The target is a PLC-beta PH domain-containing protein from Meloidogyne, the root-knot nematodes; the sequence used here may be just one domain of it.

Target sequence: MTLKEKDHWSWRHKIGVPDVLLRGDLFDRYDEESSSIDFGCLLRVDEYGFFLVWEARGKEAGVLDLAQLWEARPTGGNIKDLRIVAELEQRAKLTQNVANLDPLDSRIVWLTYGQDLVIVNNLYFVAATSQIAKTWRESINEFFEDL

The binder is a helical minibinder of 67 residues with this starting sequence: MTEDEKEEIRIFEELREDLIEVLSDAKENAGDPEFVADAIDEVIYILQFFDLRYSAFKVRVAKRRAQ

Folding the sequences together gives this model.
């Protein structure tokens, strides 16, 4: 008997990952620890819903085990490092129509995570538009609430 | 006991039964390396599914306590 011809294990649970998270989007990732920005990260969730993955050209892929995620903060983010803020705003001016520039804070997807709900760490992903960031915050939190 | 807690217990009991079934099947097919490998993958999947679901449950409980 081949495994292709038999479905033995009916307990196979399907985690419904929203399509926007599966497709992914491009974000600029602020790395708080090194005070640097990884531009153009493709951010996505794997097909099983276990891992958040991001990859910028020429850099090692990052991964977060979603079992460590606390939340995507519902109202956006606030990056305190003024040099980083200036750099992110300059990138937006160079890559977007200035008349349509959304405020930086509204374009931030701010994730909090940590093992055992004791240690809180941050991930910051800056979207091209506030609508992309809003969709990601809502989709992540909705995904978690449905579990 | 809250409805959330009742559901989490039910899911745990279901997953425990699923794990026992997969491991029992692997034991019965121990001479087939490909079957055993598939069974191991399934056990890992079930445990990762539980880990993710239980973590989400813990976060919901923690948020309720903070309110």
């Amino acid at each position: 008997m081949t495994l292709k011809e038999k479905d033995h294990w009916s307990w196979r649970h399907k985690i419904g990952v929203p399509d926007v998270l599966l497709r992914g989007d491009l974000f600029d990732r602020y790395d708080e620890e090194s005070s640097s920005i990884d531009f153009g990260c493709l951010l996505r969730v794997d097909e099983y819903g276990f891992f958040l993955v991001w990859e910028a050209r020429g850099k090692e892929a990052g991964v977060l085990d979603l079992a460590q995620l606390w939340e995507a903060r519902p109202t956006g983010g606030n990056i305190k490092d003024l040099r980083i803020v200036a750099e992110l705003e300059q990138r937006a001016k160079l890559t977007q129509n200035v008349a349509n520039l959304d405020p930086l804070d509204s374009r931030i997807v701010w994730l909090t995570y940590g093992q055992d709900l004791v240690i809180v760490n941050n991930l910051y992903f800056v979207a091209a538009t506030s609508q992309i960031a809003k969709t990601w915050r809502e989709s992540i939190n909705e995904f978690f609430e449905d579990l | 006991m809250t409805e959330d807690e009742k559901e989490e217990i039910r899911i745990f009991e279901e997953l425990r039964e699923d794990l026992i079934e997969v491991l029992s099947d692997a034991k019965e097919n121990a001479g087939d390396p490909e079957f055993v490998a598939d069974a191991i993958d399934e056990v890992i999947y079930i445990l990762q599914f539980f880990d993710l679901r239980y973590s989400a449950f813990k976060v919901r409980v923690a948020k309720r306590r903070a309110q």

The site spans the target's N-terminal segment, including Trp9 and His13, an aromatic patch at Tyr48 and Phe50, the stretch from Asp65 to Glu71, and the C-terminal residues Phe143 to Leu147. The binder's first helix lies against the N-terminal segment, while its second runs across the whole site.

All structures and effects on binding described here are computed, not measured. Each mutant is compared with the baseline, the best design up to that point.

## Mutant 1: position 45

Y45V lowers predicted affinity. The binder's Tyr45, in the second helix, rests against the target's Tyr48 and Phe50, whereas the valine mutant has no reliable pose. A short, branched side chain probably cannot reach across this aromatic patch. Tyr45 stays.

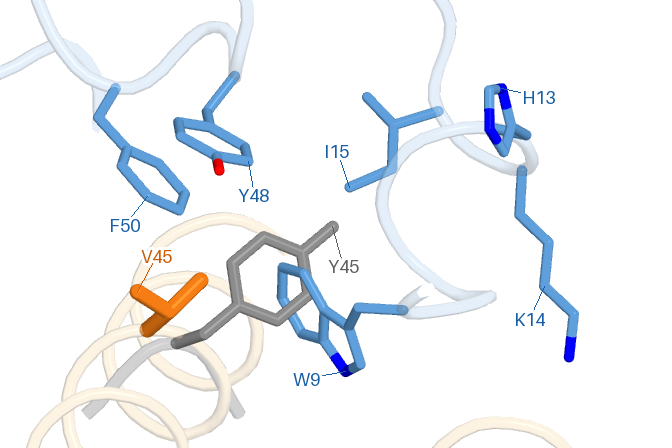
Y45V near target Tyr48 and Phe50, with the old side chain gray, the new one orange and target residues blue. Throughout, dashed lines are the polar contacts of just the one model drawn; a bond that most other predictions lack is treated as absent in the text.

## Mutant 2: positions 48 and 51

With Q48R and D51K, predicted affinity is much higher. In the second helix, Arg48 keeps glutamine's contact with target Phe50 and also reaches target Phe51. The binder's Asp51 sits near the like-charged Asp65 of the target; Lys51 instead forms a salt bridge with it and touches target Ala67. Turning repulsion into attraction is a plausible cause, though neither edit is tested alone. Both enter the baseline.

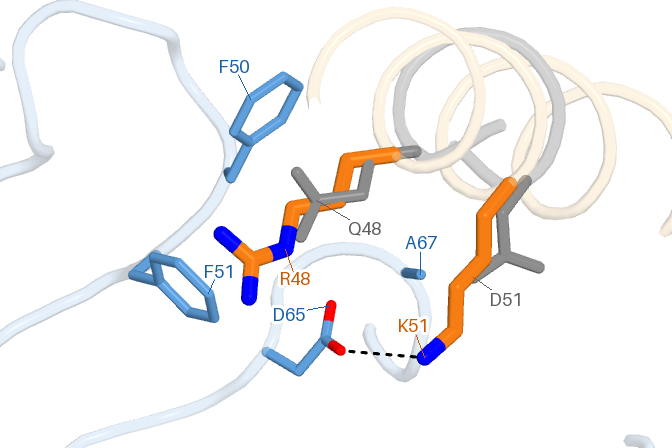
Q48R and D51K with target Phe50, Phe51, Asp65 and Ala67.

## Mutant 3: position 27

K27G is favored by the calculation. Neither lysine nor glycine at this first-helix position has a lasting contact with the target, so the interface offers no explanation. Gly27 is carried forward.

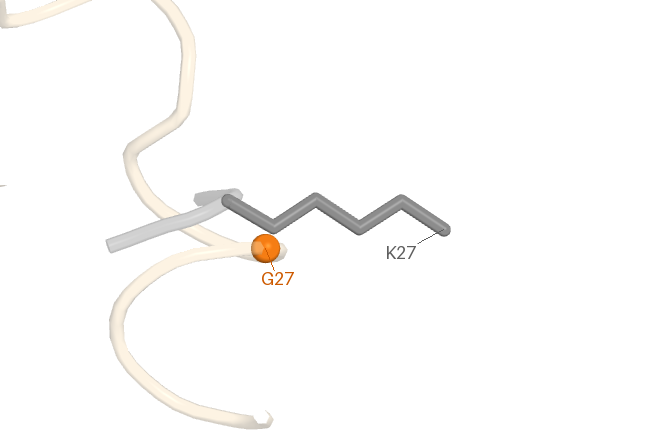
K27G, with no target residue near enough to draw.

## Mutant 4: positions 53 and 59

R53L with V59L comes out behind in the prediction. Binder residue 53 still touches target Leu147, and Leu59 adds target Phe144 to valine's contact with Trp70. However, the binder's Tyr45 and Ile46 lose target His13, and its Lys63 packs less against target Glu71. These losses may outweigh the added hydrophobic contact. Neither edit is kept.

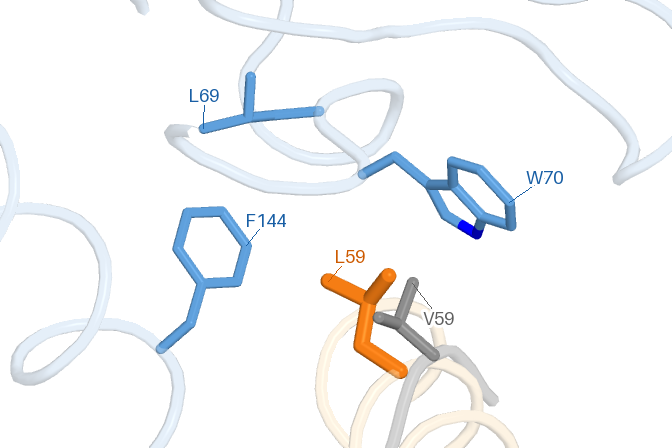
V59L beside target Leu69, Trp70 and Phe144.

## Mutant 5: positions 21, 22, 25 and 35

E21H, V22D, D25I and F35I together reduce predicted affinity sharply. In the baseline, binder Glu21 bonds to target His8 and Arg12, while Val22, Asp25 and Phe35 enclose target Trp9, with Asp25 hydrogen-bonded to it. The mutant shifts its pose and loses all of these contacts, its new isoleucines meeting only target Met1. Dismantling the tryptophan's surroundings is a likely cause, and the baseline stands.

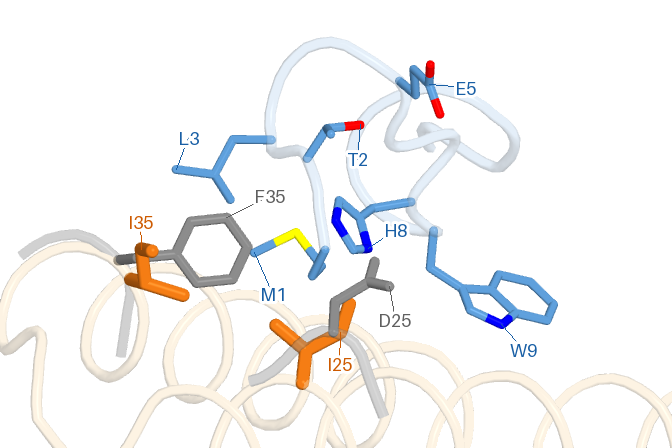
F35I and D25I near target Met1, His8 and Trp9.

## Mutant 6: position 14

The predicted effect of E14D is negative. Neither acid steadily touches the target from this first-helix position. Elsewhere, binder Asp18 loses packing with target His13, and the salt bridges from binder Glu21 and Asp38 to target Arg12 and Lys6 disappear. How the shorter side chain would cause this is unclear. The edit is set aside.

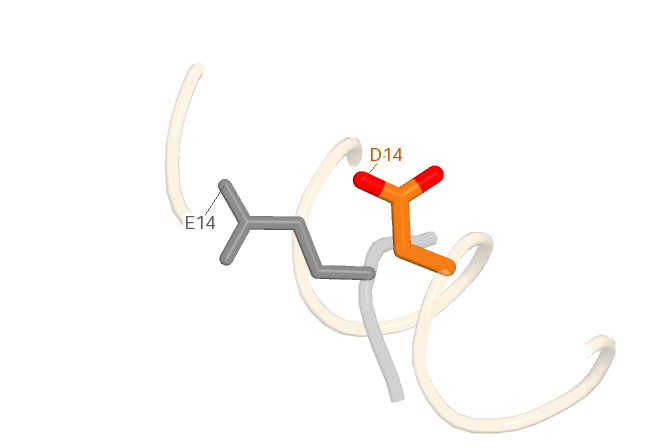
E14D, with no target residue within drawing range.

## Mutant 7: positions 38 and 48

The pair D38F and R48D is strongly disfavored by the calculation. In the second helix, Phe38 trades aspartate's salt bridge with target Lys6 for packing against Leu3 and Trp9. Binder Asp48 still touches target Phe50, but brings negative charge to the region near target Asp65. Either change could be responsible, and both are dropped.

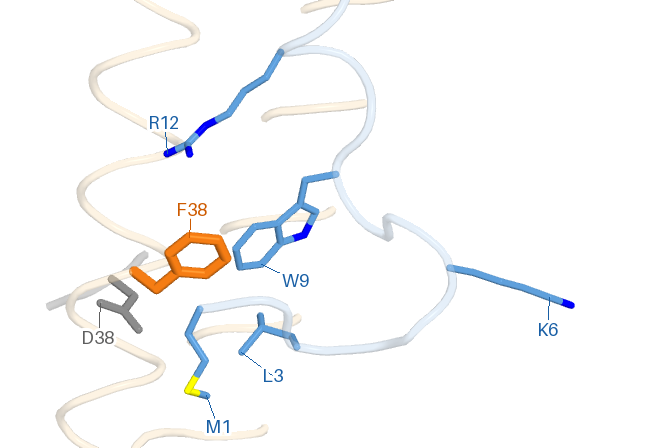
D38F among target Leu3, Lys6 and Trp9.

## Mutant 8: positions 34 and 49

E34L with F49L leaves predicted affinity essentially unchanged. Binder residue 34 stays clear of the target, and Leu49 meets the same target residues as phenylalanine: His13, Ile15 and Phe50. An aromatic ring seems dispensable here. The baseline is retained.

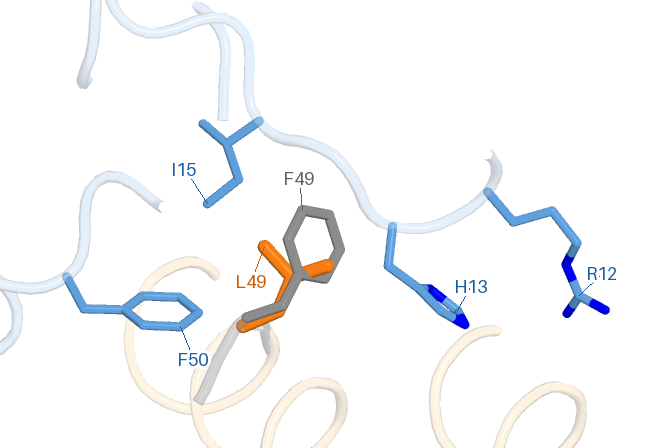
F49L against target His13, Ile15 and Phe50.

## Mutant 9: positions 18, 25, 42 and 52

For D18N, D25R, E42D and L52I combined, predicted affinity is much lower. The binder's Asn18 gives up aspartate's bonds to target Arg12 and His13, and Arg25 loses the hydrogen bond to target Trp9. Binder Ile52 keeps target Leu66 but no longer reaches Phe143, Phe144 or Leu147. A new salt bridge from binder Asp42 to target Arg12 apparently cannot offset such widespread losses. None of the edits is kept.

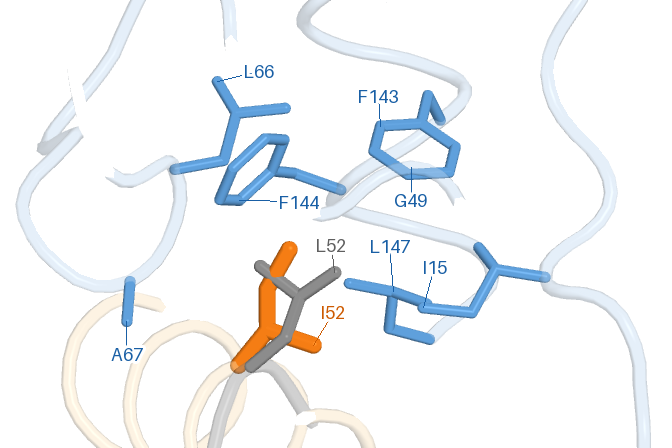
L52I near target Leu66, Ala67, Phe143, Phe144 and Leu147.

## Mutant 10: positions 35 and 50

F35L with F50Y comes out level in the prediction. Binder Leu35 loses the ring's contact with target Trp9 and only grazes Leu3, and binder Asp25 loses its hydrogen bond to Trp9. Meanwhile the binder's Tyr50, Tyr45 and Ile46 come against that tryptophan, perhaps compensating. The baseline does not change.

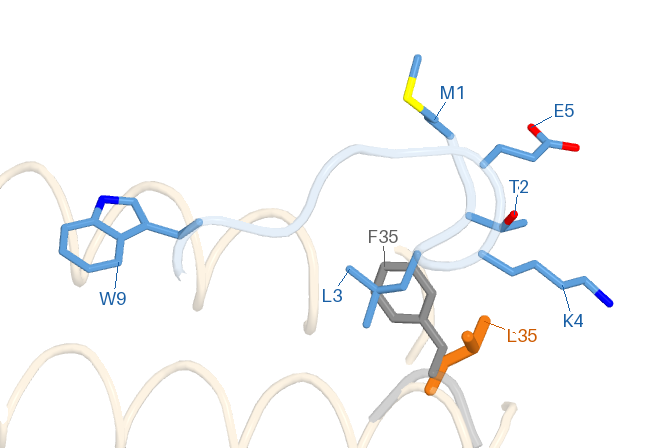
F35L near target Leu3 and Trp9.

## Mutant 11: positions 32 and 52

Predicted affinity decreases steeply with D32S and L52Y. The binder's Asp32 lies in a loop, out of contact, while Leu52 nestles among target Leu66, Phe143, Phe144 and Leu147. No dependable pose emerges for the mutant. A larger, hydroxyl-bearing ring may fit this hydrophobic pocket poorly, although the loop edit could contribute. Both are discarded.

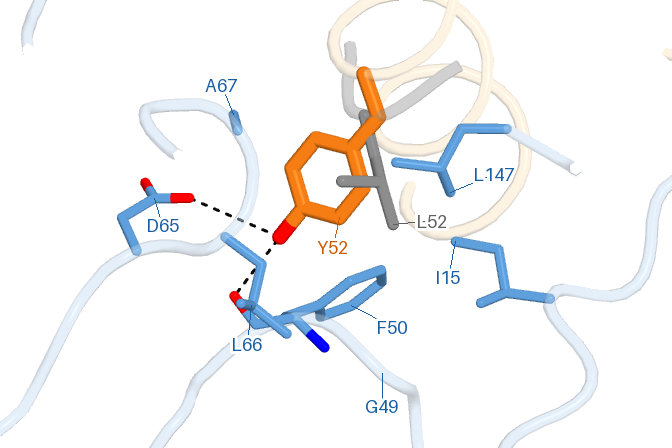
L52Y near target Leu66, Ala67 and Leu147.

## Mutant 12: positions 12 and 49

F12K with F49S comes out ahead in the prediction. Binder residue 12 is away from the target in both forms. Ser49 retains target Phe50 but gives up His13 and Ile15, and target His13 exchanges the binder's Tyr45 and Ile46 for Glu14. A smaller residue may let this loop settle differently, but the credit cannot be divided. Both edits join the baseline.

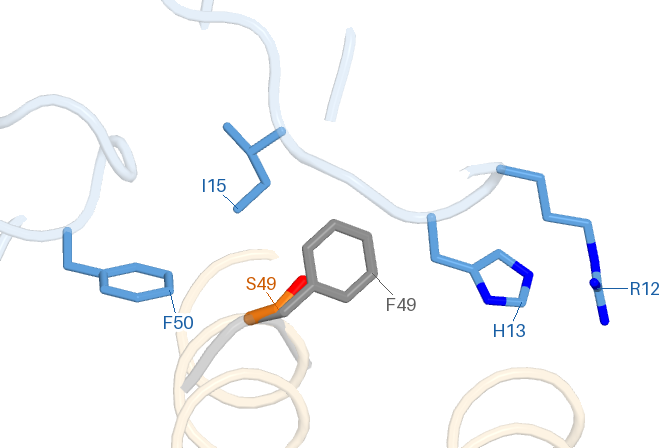
F49S beside target His13, Ile15 and Phe50.

## Mutant 13: positions 14 and 33

The predicted effect of E14D with P33E is neutral. Binder residue 14 now touches target His13 as either glutamate or aspartate, while residue 33, at the start of the second helix, makes no contact. The penalty seen in mutant 6 does not recur in this setting. Neither edit is adopted.

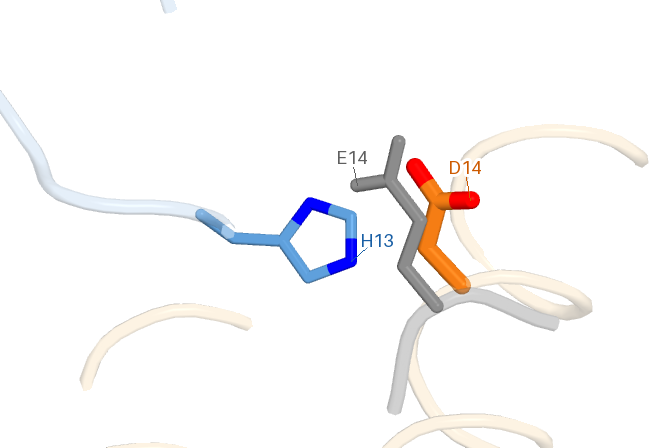
E14D next to target His13.

## Mutant 14: positions 13, 14, 15 and 38

Predicted affinity increases with E13R, E14D, L15F and D38I. Binder residues 13 and 15 do not engage the target, and Asp14 preserves the contact with target His13. Ile38 loses the salt bridge to target Lys6 but still lies against that residue, and binder Phe35 gains target Met1. Nonpolar packing may substitute for the ion pair, though no edit is isolated. The whole set is carried forward.

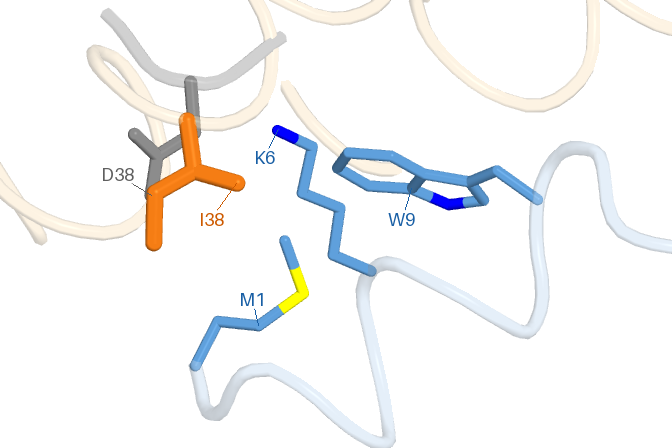
D38I with target Met1, Lys6 and Trp9.

## Mutant 15: positions 51 and 53

K51E with R53Q falls far behind in the prediction. Binder Glu51 replaces the salt bridge to target Asp65 with a like-charge approach, even though binder Arg48 now pairs with that aspartate. Gln53 loses arginine's hydrogen bond to the backbone of target His13 and touches Leu147 instead. The result echoes mutant 2 in suggesting that an acid suits position 51 poorly. Lys51 and Arg53 remain.

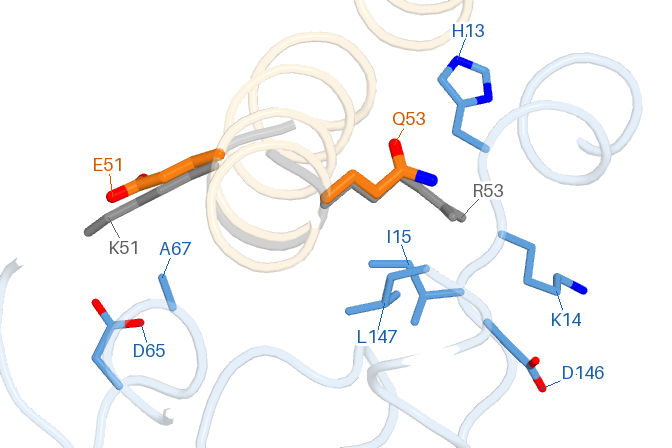
R53Q and K51E near target His13, Asp65, Ala67 and Leu147.

## Mutant 16: position 38

I38Q makes no appreciable difference to predicted affinity. The binder side chain moves its contact from target Lys6 to Leu3, suggesting that this edge of the interface accepts polar and nonpolar residues alike. Ile38 stays.

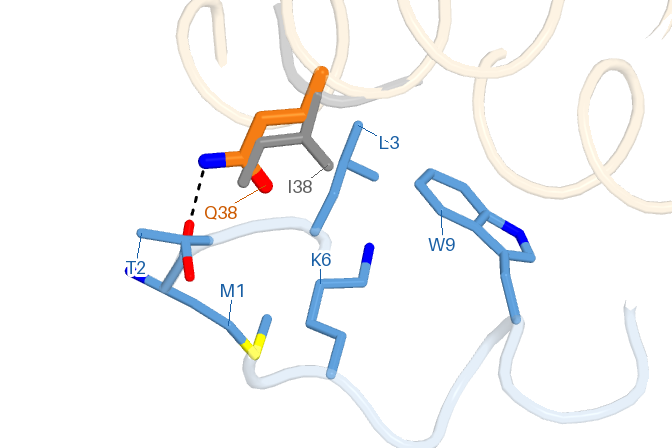
I38Q near target Leu3 and Lys6.

## Mutant 17: position 32

D32P is disfavored by the calculation. This binder loop position touches the target in neither form, yet binder Glu21 and Asp25 both lose hold of target Trp9. Proline's constrained backbone may alter how the loop presents the first helix. Asp32 is retained.

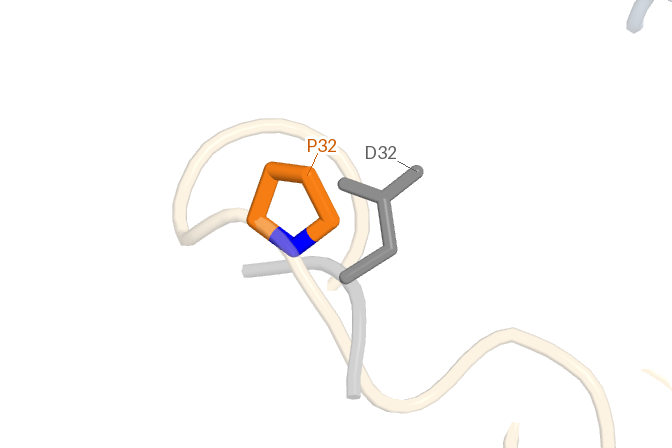
D32P, with the old binder overlaid on the new pose and no target residue close enough to draw.

## Mutant 18: positions 25, 32, 51 and 55

D25N, D32F, K51E and S55L have a strongly negative predicted effect. Besides altering the loop, they replace the binder residues that bond to target Trp9, Asp65 and the backbone of Ala67. The mutant has no trustworthy pose, so individual contributions cannot be read, although an acid again occupies position 51. The baseline holds.

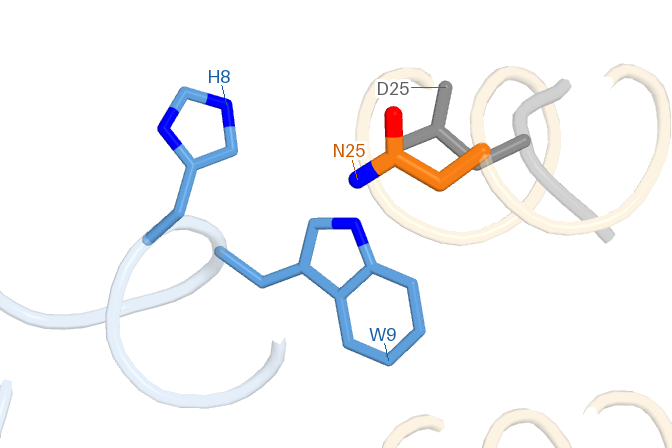
D25N near target His8 and Trp9, with the mutant overlaid on the earlier design's pose.

## Mutant 19: positions 34 and 60

With E34T and R60M, predicted affinity drops markedly. Binder residue 34 remains out of contact. Arg60, late in the second helix, hydrogen-bonds to the backbone of target Phe144 and Leu147 and lies against Glu145; methionine, lacking a side-chain donor, keeps none of this. Binder Asp14 and Asp18 also lose target His13. Releasing the target's C-terminus is the likelier cause, and neither edit is kept.

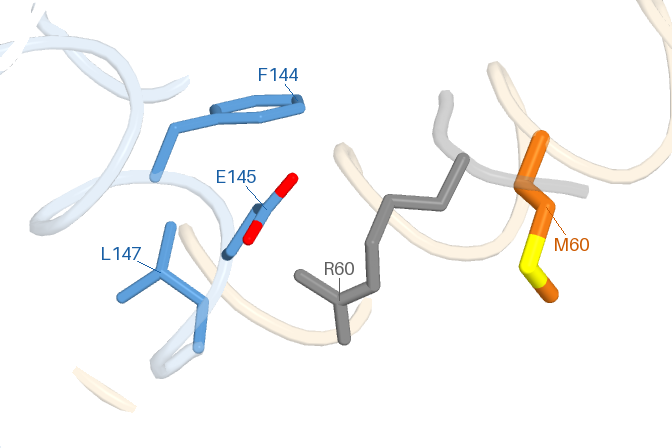
R60M beside target Phe144, Glu145 and Leu147.

## What the target asks of a binder

The best design is mutant 14, which carries F12K, E13R, E14D, L15F, K27G, D38I, Q48R, F49S and D51K. Its modelled interface is confident, and its predicted affinity is far higher than that of the starting design.

Final sequence: MTEDEKEEIRIKRDFREDLIEVLSDAGENAGDPEFVAIAIDEVIYILRSFKLRYSAFKVRVAKRRAQ

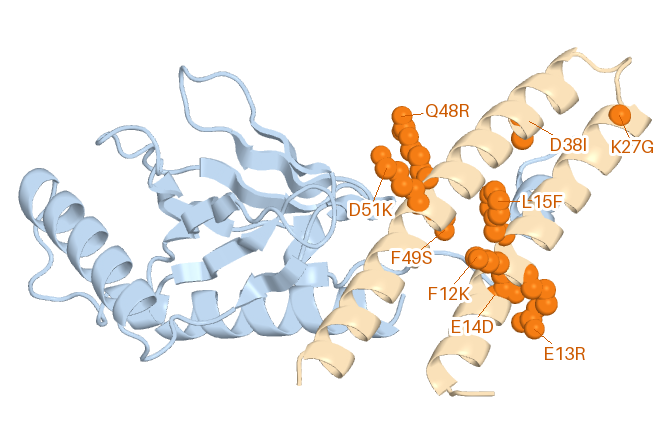
The final complex, with the target pale blue, the binder pale orange and side chains that differ from the start as orange spheres.

The predictions favor a second helix that matches each patch it crosses. Binder position 45 suits a large aromatic against target Tyr48 and Phe50. Positions 48 and 51 suit positive side chains, with arginine along the target's Phe50 and Phe51 and lysine paired with its Asp65. Leucine at 52 fits the hydrophobic pocket, while Arg53, Ser55 and Arg60 hydrogen-bond to the target's backbone. At the other end, the favored designs surround target Trp9 with the binder's Val22, Asp25 and Phe35, and hold target His13 with Asp18. Most of these preferences are inferred from combined edits.

Binder positions 38 and 49 appear more tolerant. The calculations argue against acids at 48 or 51, valine at 45, proline at 32, a reshaped side chain at 52, and losing the hydrogen bond donor at 60. Residues outside the interface can also shift predicted affinity, so contacts alone are an incomplete guide.